# Shaping a nanobody for a polyketide synthase subunit

A lone tryptophan sits on a helix of our target, a sequence from a polyketide synthase subunit of Burkholderia gladioli. The binder is a nanobody that rests against this helix and a nearby loop. All structures and outcomes here come from computed predictions of the interface, not from measurements.

Target sequence: MMQTTLAAVQPDTEKALEIQNWMIAYLVKQSGIDYAEINLDKEFIDYGFDSAAALRMVGDLEDYLERKLSPSLPYEYPTVAQLSRALAVGR

Starting nanobody: QVQLVESGGGLVQPGGSLRLSCAASGSISRILAIGWYRQAPGKQRELVAHIASLGGTDYADSVKGRFTISRDNAKNTVYLQMNSLKPEDTAVYYCNELGVVVNEGGGITLEPSSSWGQGTQVTVSS

Predicted starting complex, target first:
Amino acid sequence: MMQTTLAAVQPDTEKALEIQNWMIAYLVKQSGIDYAEINLDKEFIDYGFDSAAALRMVGDLEDYLERKLSPSLPYEYPTVAQLSRALAVGR
Amino acid sequence: QVQLVESGGGLVQPGGSLRLSCAASGSISRILAIGWYRQAPGKQRELVAHIASLGGTDYADSVKGRFTISRDNAKNTVYLQMNSLKPEDTAVYYCNELGVVVNEGGGITLEPSSSWGQGTQVTVSS
């Protein structure tokens, strides 16, 4: 059972939370940052992502989601909160 | 709702080893992290180690270098390998899922679910 602090889940909200969790785990794994330093509204550039890191993340997201993604997505949606929601609705 | 069941505890001499298992009733792939906790008599439950969905691990200072957490997604099981056991490791060990609580301002904290299993007793007898 997940925590009770989350709002009631709609299908797109549930998908966004799943992608959000993947991205949190990805940032910890790839960037070596503590969970306490993660902020859902912090921009990827502020974690130290350069162009190569952003492209790598898009490629890893493509593998996870099993679909093609635009390499521009992390610039259009530059935070975990924004990108996870966009991906949940099919971007 | 995923149920987690602990097993593998026992009585062991100092310096010995045990491997604990945390078996899930369903898929653990969508759970951000699963953690092992322990509670000695008269003490608060404490996080010992956790493993994230992509394999990242973290350990309490008191067990670093002696304990290893791992996961087997095909078996929906998380393991805690405990080596070089000390009397201070004597406790009931519990596993639980860790979820994200989003704080004001967008930060996060990890918190265990409110539902705890029976645990598995580890006794290290000097």

Residues are numbered sequentially along each chain, without an antibody numbering scheme. At the start, the binder's Arg30 and Leu32 in CDR1 and Leu54 in CDR2 lie against the helix, while CDR3 reaches the target's Ile24, Tyr35 and the loop from Ile38 to Leu40. Each step mutates the best design so far, called the reference.

## Step 1: Arg30Met/Glu111Ala

Would Arg30Met/Glu111Ala hurt how this binder sticks to the target? Yes, it's predicted to hurt. Arg30 lies against the target's oppositely charged Glu18, whereas methionine finds no lasting partner. Position 111 in CDR3 has none before or after. The binder also shifts, and its Leu54 trades the target's Trp22 for Lys29. Neither mutation is kept.

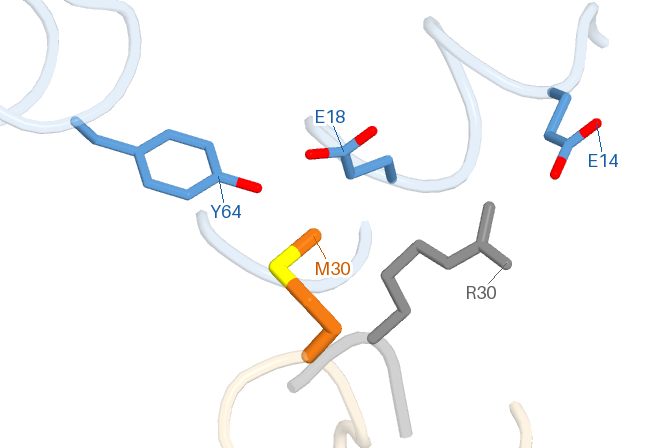
Arg30Met near the target's Glu14, Glu18 and Tyr64, with the old side chain gray, the new one orange and target residues blue. Each close-up shows one of several predicted models, with close polar atoms joined by dashes; some don't hold up in repeat predictions, and the text doesn't count them.

## Step 2: Gly56Val

What's the predicted effect of Gly56Val on binding? Positive. Glycine at this CDR2 position makes no stable contact, but valine settles against the target's Val28 and Lys29. It probably helps by covering nonpolar surface, which includes the hydrocarbon stem of lysine. This design becomes the reference.

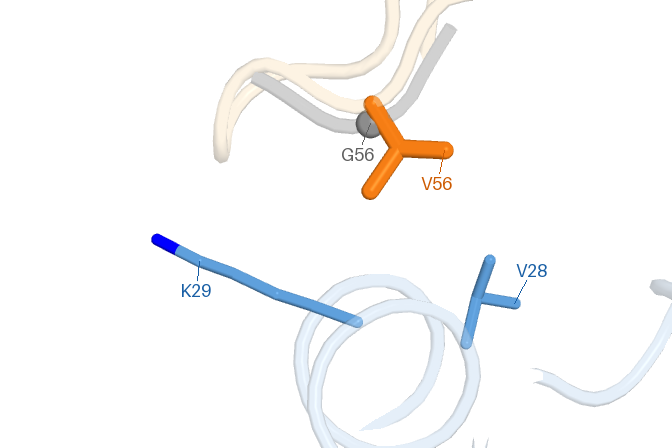
Gly56Val beside the target's Val28 and Lys29.

## Step 3: Leu54Ile

Does Leu54Ile improve binding? No, it makes predicted binding far worse. Leucine nestles against the target's Trp22, Ala25 and Tyr26. Isoleucine keeps Ala25 and Tyr26 and adds Lys29, but misses Trp22. The side chains are equal in size, so shape is the likely cause: isoleucine branches closer to the backbone. Leucine stays.

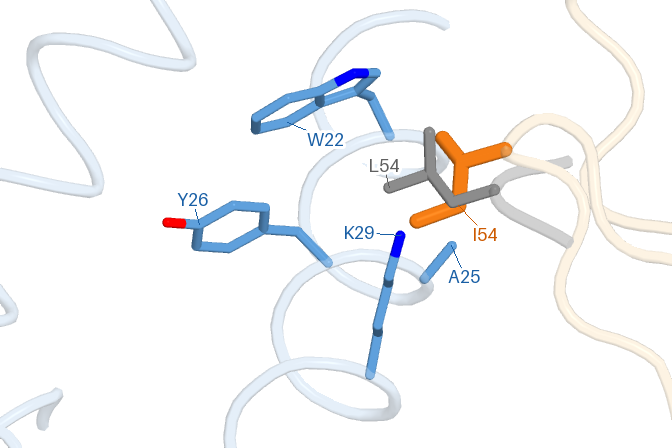
Leu54Ile with the target's Trp22, Ala25, Tyr26 and Lys29.

## Step 4: Arg30Ala/Leu110Phe

Does Arg30Ala/Leu110Phe compromise binding relative to the reference? Yes, severely, the prediction says. In the reference, Arg30 forms a salt bridge with the target's Glu18, and Leu110 in CDR3 leans on the target's Tyr35. The variant cannot be placed reliably, so its contacts are unknown. The lost charge, the bulkier ring or both could be responsible.

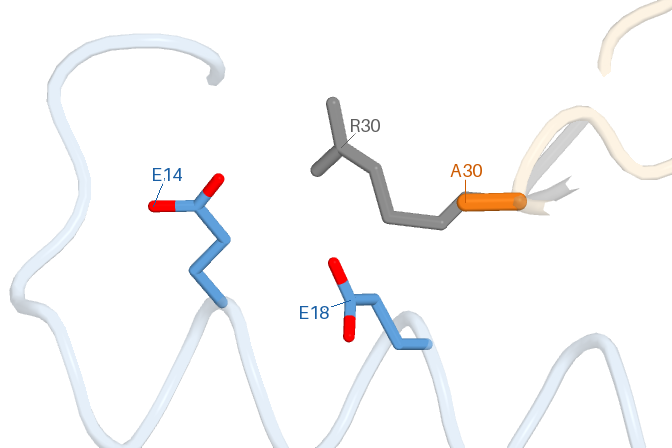
Arg30Ala laid onto the reference's pose, near the target's Glu14 and Glu18.

## Step 5: Leu54Ala

Would Leu54Ala loosen the binder's hold? Yes, it's predicted to loosen it greatly. No trustworthy bound arrangement emerges. Alanine is still nonpolar, but its methyl group is presumably too short to cover the target's Trp22, Ala25 and Tyr26 as leucine does.

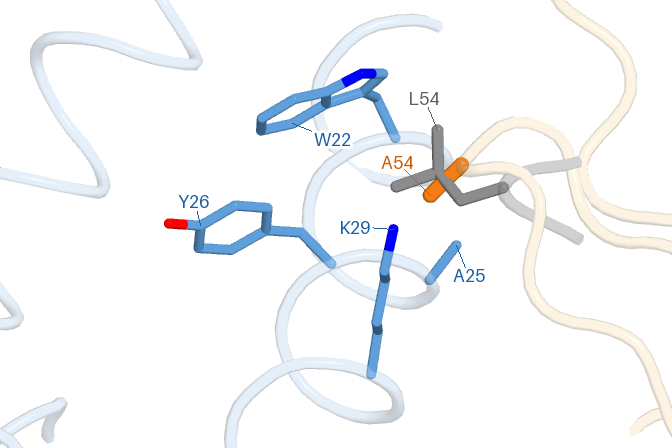
Leu54Ala alongside the target's Trp22, Ala25, Tyr26 and Lys29.

## Step 6: Leu54Val/Val56Ile

What's the expected effect of Leu54Val/Val56Ile on binding? Strongly negative. Ile56 preserves the contacts with the target's Val28 and Lys29, while Val54 keeps Ala25 but gives up Trp22 and Tyr26. That points toward position 54, though the paired mutations leave the cause uncertain.

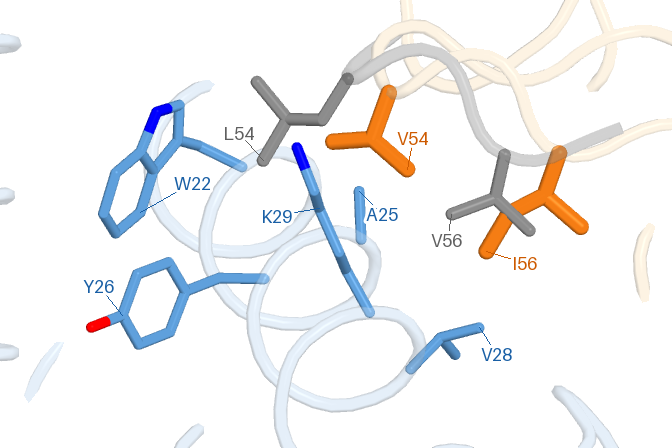
Leu54Val/Val56Ile with the target's Trp22, Ala25, Tyr26, Val28 and Lys29.

## Step 7: Gly106Ser/Leu110Ile

Does Gly106Ser/Leu110Ile improve binding? No, modelled binding is much worse. In the reference's CDR3, Gly106 makes a backbone-to-backbone hydrogen bond with the target's Leu40, and Leu110 meets the target's Tyr35. The variant has no dependable placement. Serine may restrict a bend that glycine allows, or isoleucine may fit the tyrosine poorly.

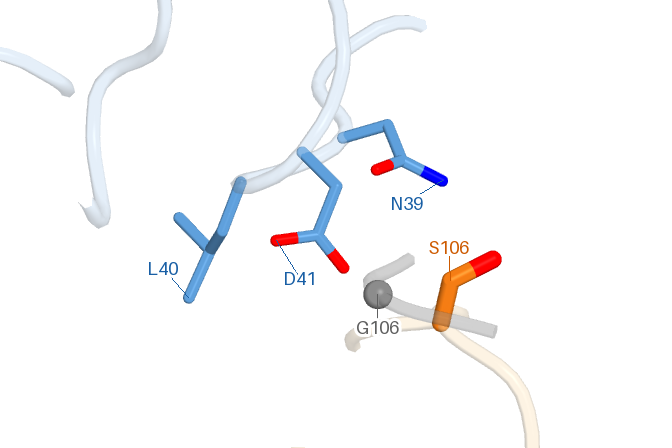
Gly106Ser overlaid on the reference's pose, by the target's Asn39, Leu40 and Asp41.

## Step 8: Gly106Asn/Leu110Lys

Does Gly106Asn/Leu110Lys compromise binding? Yes, the predicted loss is large. Again it is unclear where the binder sits. Asparagine reduces backbone freedom beside the target's Leu40, and lysine brings a charge where leucine covers the target's Tyr35. Either might unsettle CDR3.

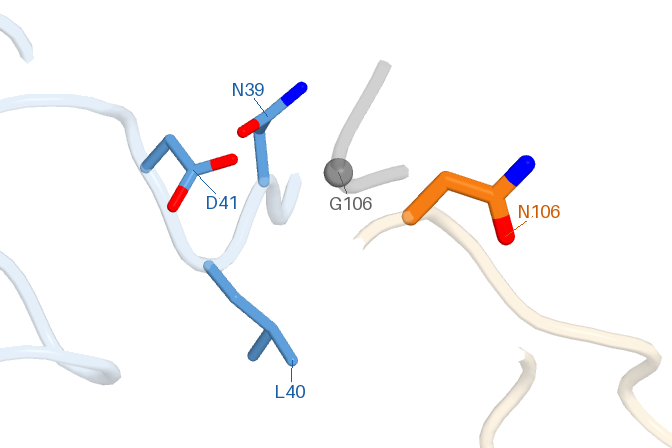
Gly106Asn superimposed on the reference's pose, with the target's Asn39, Leu40 and Asp41.

## Step 9: His50Tyr/Leu54Asn

Would His50Tyr/Leu54Asn hurt how the binder sticks? Yes, it's predicted to hurt badly. In CDR2, Tyr50 rests on the target's Tyr35, which histidine only grazes, and the binder's Ile108 joins it there. But the polar Asn54 retains only the target's Ala25, and the binder's Leu32 loses the target's Ile24, Ala25 and Tyr35. The new packing apparently cannot repay these losses.

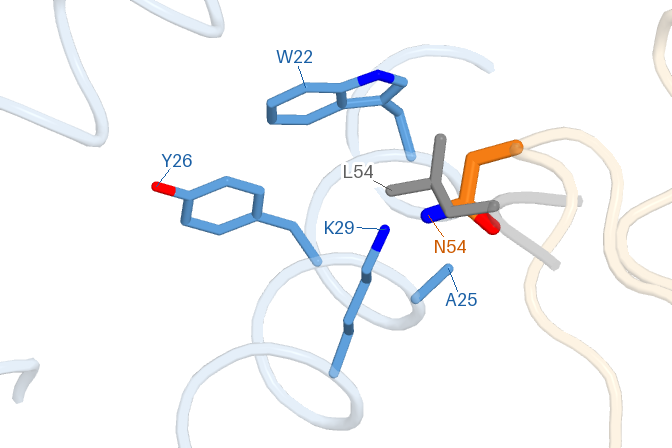
Leu54Asn near the target's Trp22, Ala25, Tyr26 and Lys29.

## Step 10: Leu54Glu

What's the computed effect of Leu54Glu on binding? Very negative. Glutamate touches the target's Ala25 and Lys29 but leaves Trp22 and Tyr26. Even with a lysine nearby, a carboxylate seems a poor substitute for hydrocarbon against these aromatic rings. The reference still carries only Gly56Val.

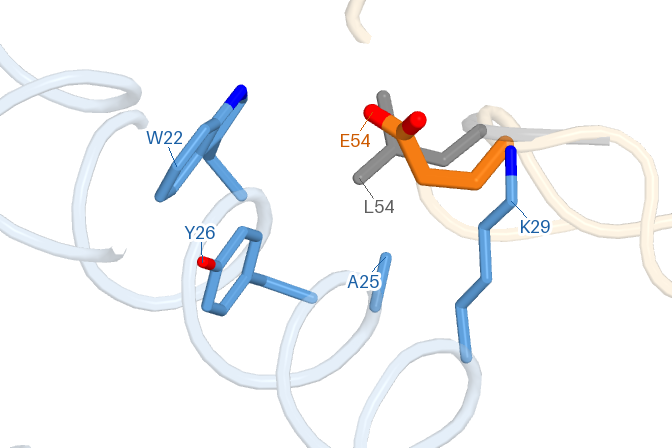
Leu54Glu beside the target's Trp22, Ala25, Tyr26 and Lys29.

## Step 11: Ile31Val/Val100Phe

Does Ile31Val/Val100Phe improve binding? Yes, it is predicted to. In CDR3, Val100 contacts the target's Ile24, and the larger phenylalanine reaches Gln20 as well. In CDR1, Val31 brushes the target's Asn21 where isoleucine has no lasting contact, and the binder's Arg30 gains a backbone hydrogen bond to that asparagine. Wider coverage of the helix and the new bond may both contribute. Both mutations enter the reference.

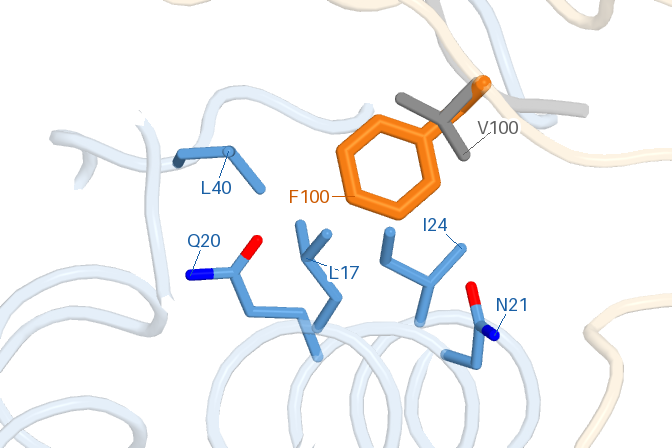
Val100Phe among the target's Leu17, Gln20, Asn21, Ile24 and Leu40.

## Step 12: Phe100Ile/Gly105Leu

Does Phe100Ile/Gly105Leu compromise binding relative to the reference? Yes, predicted binding falls sharply. Ile100 holds the target's Ile24 but no longer reaches Gln20. Leu105, also in CDR3, keeps glycine's backbone hydrogen bond to the target's Asn39 and adds no packing. Losing the ring is a plausible cause, as is losing a flexible glycine.

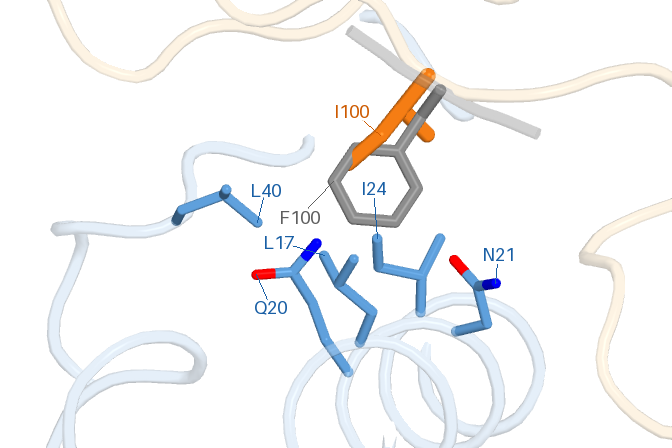
Phe100Ile with the target's Leu17, Gln20, Asn21, Ile24 and Leu40.

## Step 13: Arg30Ile/Val31Pro

Would Arg30Ile/Val31Pro weaken the binder's grip? Yes, it's expected to weaken it a great deal. In the reference, this part of CDR1 meets the target's Glu18 and Asn21, but the variant yields no convincing complex. Isoleucine removes the positive charge and proline constrains the backbone, so either could disrupt those contacts.

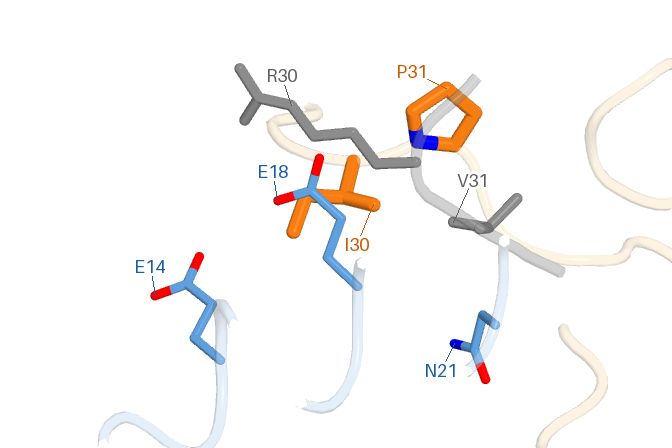
Arg30Ile/Val31Pro near the target's Glu14, Glu18 and Asn21.

## Step 14: Gly106Gln/Gly107Gln

What's the predicted effect of Gly106Gln/Gly107Gln on binding? Heavily negative. Gln106 keeps the backbone bond to the target's Leu40 and adds packing against Leu40 and Asp41. Gln107 lies against the target's Asn39, where glycine only skims Ile38 and Asn39. Elsewhere, the binder's Leu54 loses a backbone hydrogen bond to the target's Lys29. These contacts hardly explain so large a drop, though the loop may be strained without its glycines.

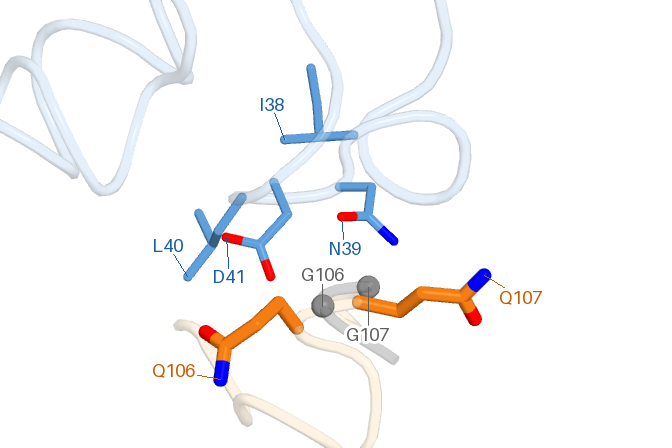
Gly106Gln/Gly107Gln beside the target's Asn39, Leu40 and Asp41.

## Step 15: Leu54Gly/Leu110Pro

Does Leu54Gly/Leu110Pro improve binding? No, computed binding is far worse, with no reliable position for the binder. Glycine removes the side chain that covers the target's Trp22, Ala25 and Tyr26, and proline replaces the leucine against the target's Tyr35. Both patches probably suffer, and the reference is unchanged.

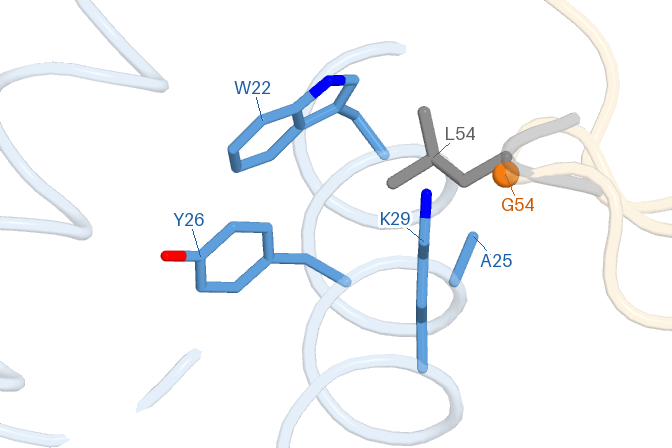
Leu54Gly laid onto the reference's pose, with the target's Trp22, Ala25, Tyr26 and Lys29.

## Step 16: Leu98Ile/Asn103Arg

Does Leu98Ile/Asn103Arg compromise binding relative to the reference? No, it's a predicted improvement. Neither CDR3 position touches the target consistently, before or after, so the contacts don't explain the gain. An indirect effect on loop shape or charge is possible. Both mutations are kept.

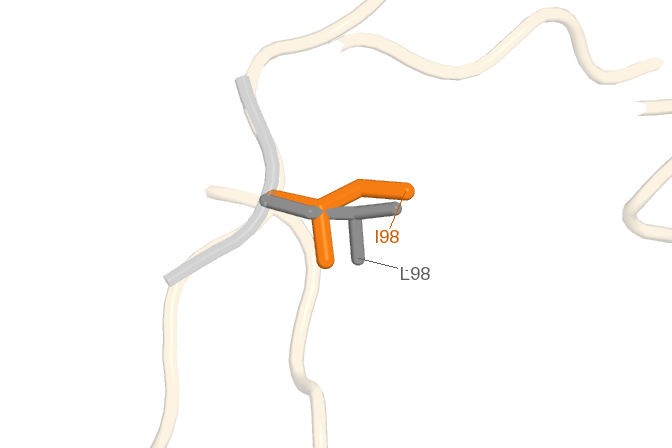
Leu98Ile, with no target residue close enough to be drawn.

## What this target wants

The best design overall carries Ile31Val/Gly56Val/Leu98Ile/Val100Phe/Asn103Arg. Its interface is modelled with confidence, and it is predicted to bind far better than the starting nanobody.

Final sequence: QVQLVESGGGLVQPGGSLRLSCAASGSISRVLAIGWYRQAPGKQRELVAHIASLGVTDYADSVKGRFTISRDNAKNTVYLQMNSLKPEDTAVYYCNEIGFVVREGGGITLEPSSSWGQGTQVTVSS

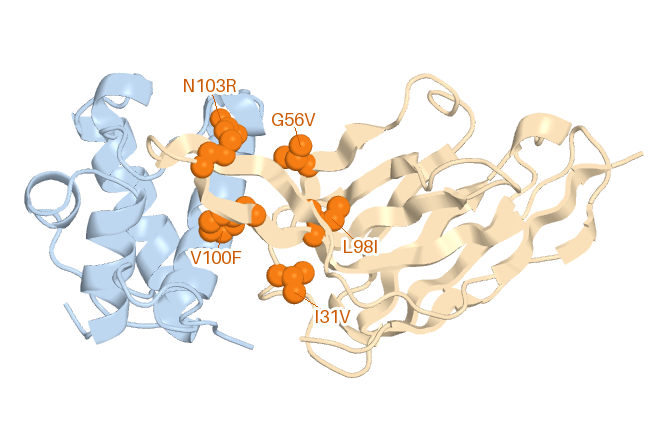
The whole final complex, with the target pale blue, the binder pale orange and side chains that differ from the start as orange spheres.

Along the helix, the predictions favor well-fitted nonpolar side chains. The clearest case is leucine at binder position 54, against the target's Trp22, Ala25 and Tyr26. Valine improves on glycine at position 56, where it ends up against the target's Lys29. The binder's Phe100 spans the target's Gln20 and Ile24, and its Arg30 pairs with the target's Glu18, suggesting a large ring and a positive charge at these positions, although neither is varied alone.

Beyond that helix, the predictions favor keeping the binder's glycines at 105 to 107, where backbone hydrogen bonds engage the target's Asn39 and Leu40, and its Leu110 on the target's Tyr35. This evidence also comes from combined mutations. The binder's Leu32, Val102 and Ile108 complete the nonpolar surface around the target's Ile24 and Leu40, with alternatives untested.

The favored designs avoid a smaller, polar, charged or differently branched residue at binder position 54, an uncharged one at 30, and added side chains in the CDR3 glycine stretch, even when those side chains make new contacts.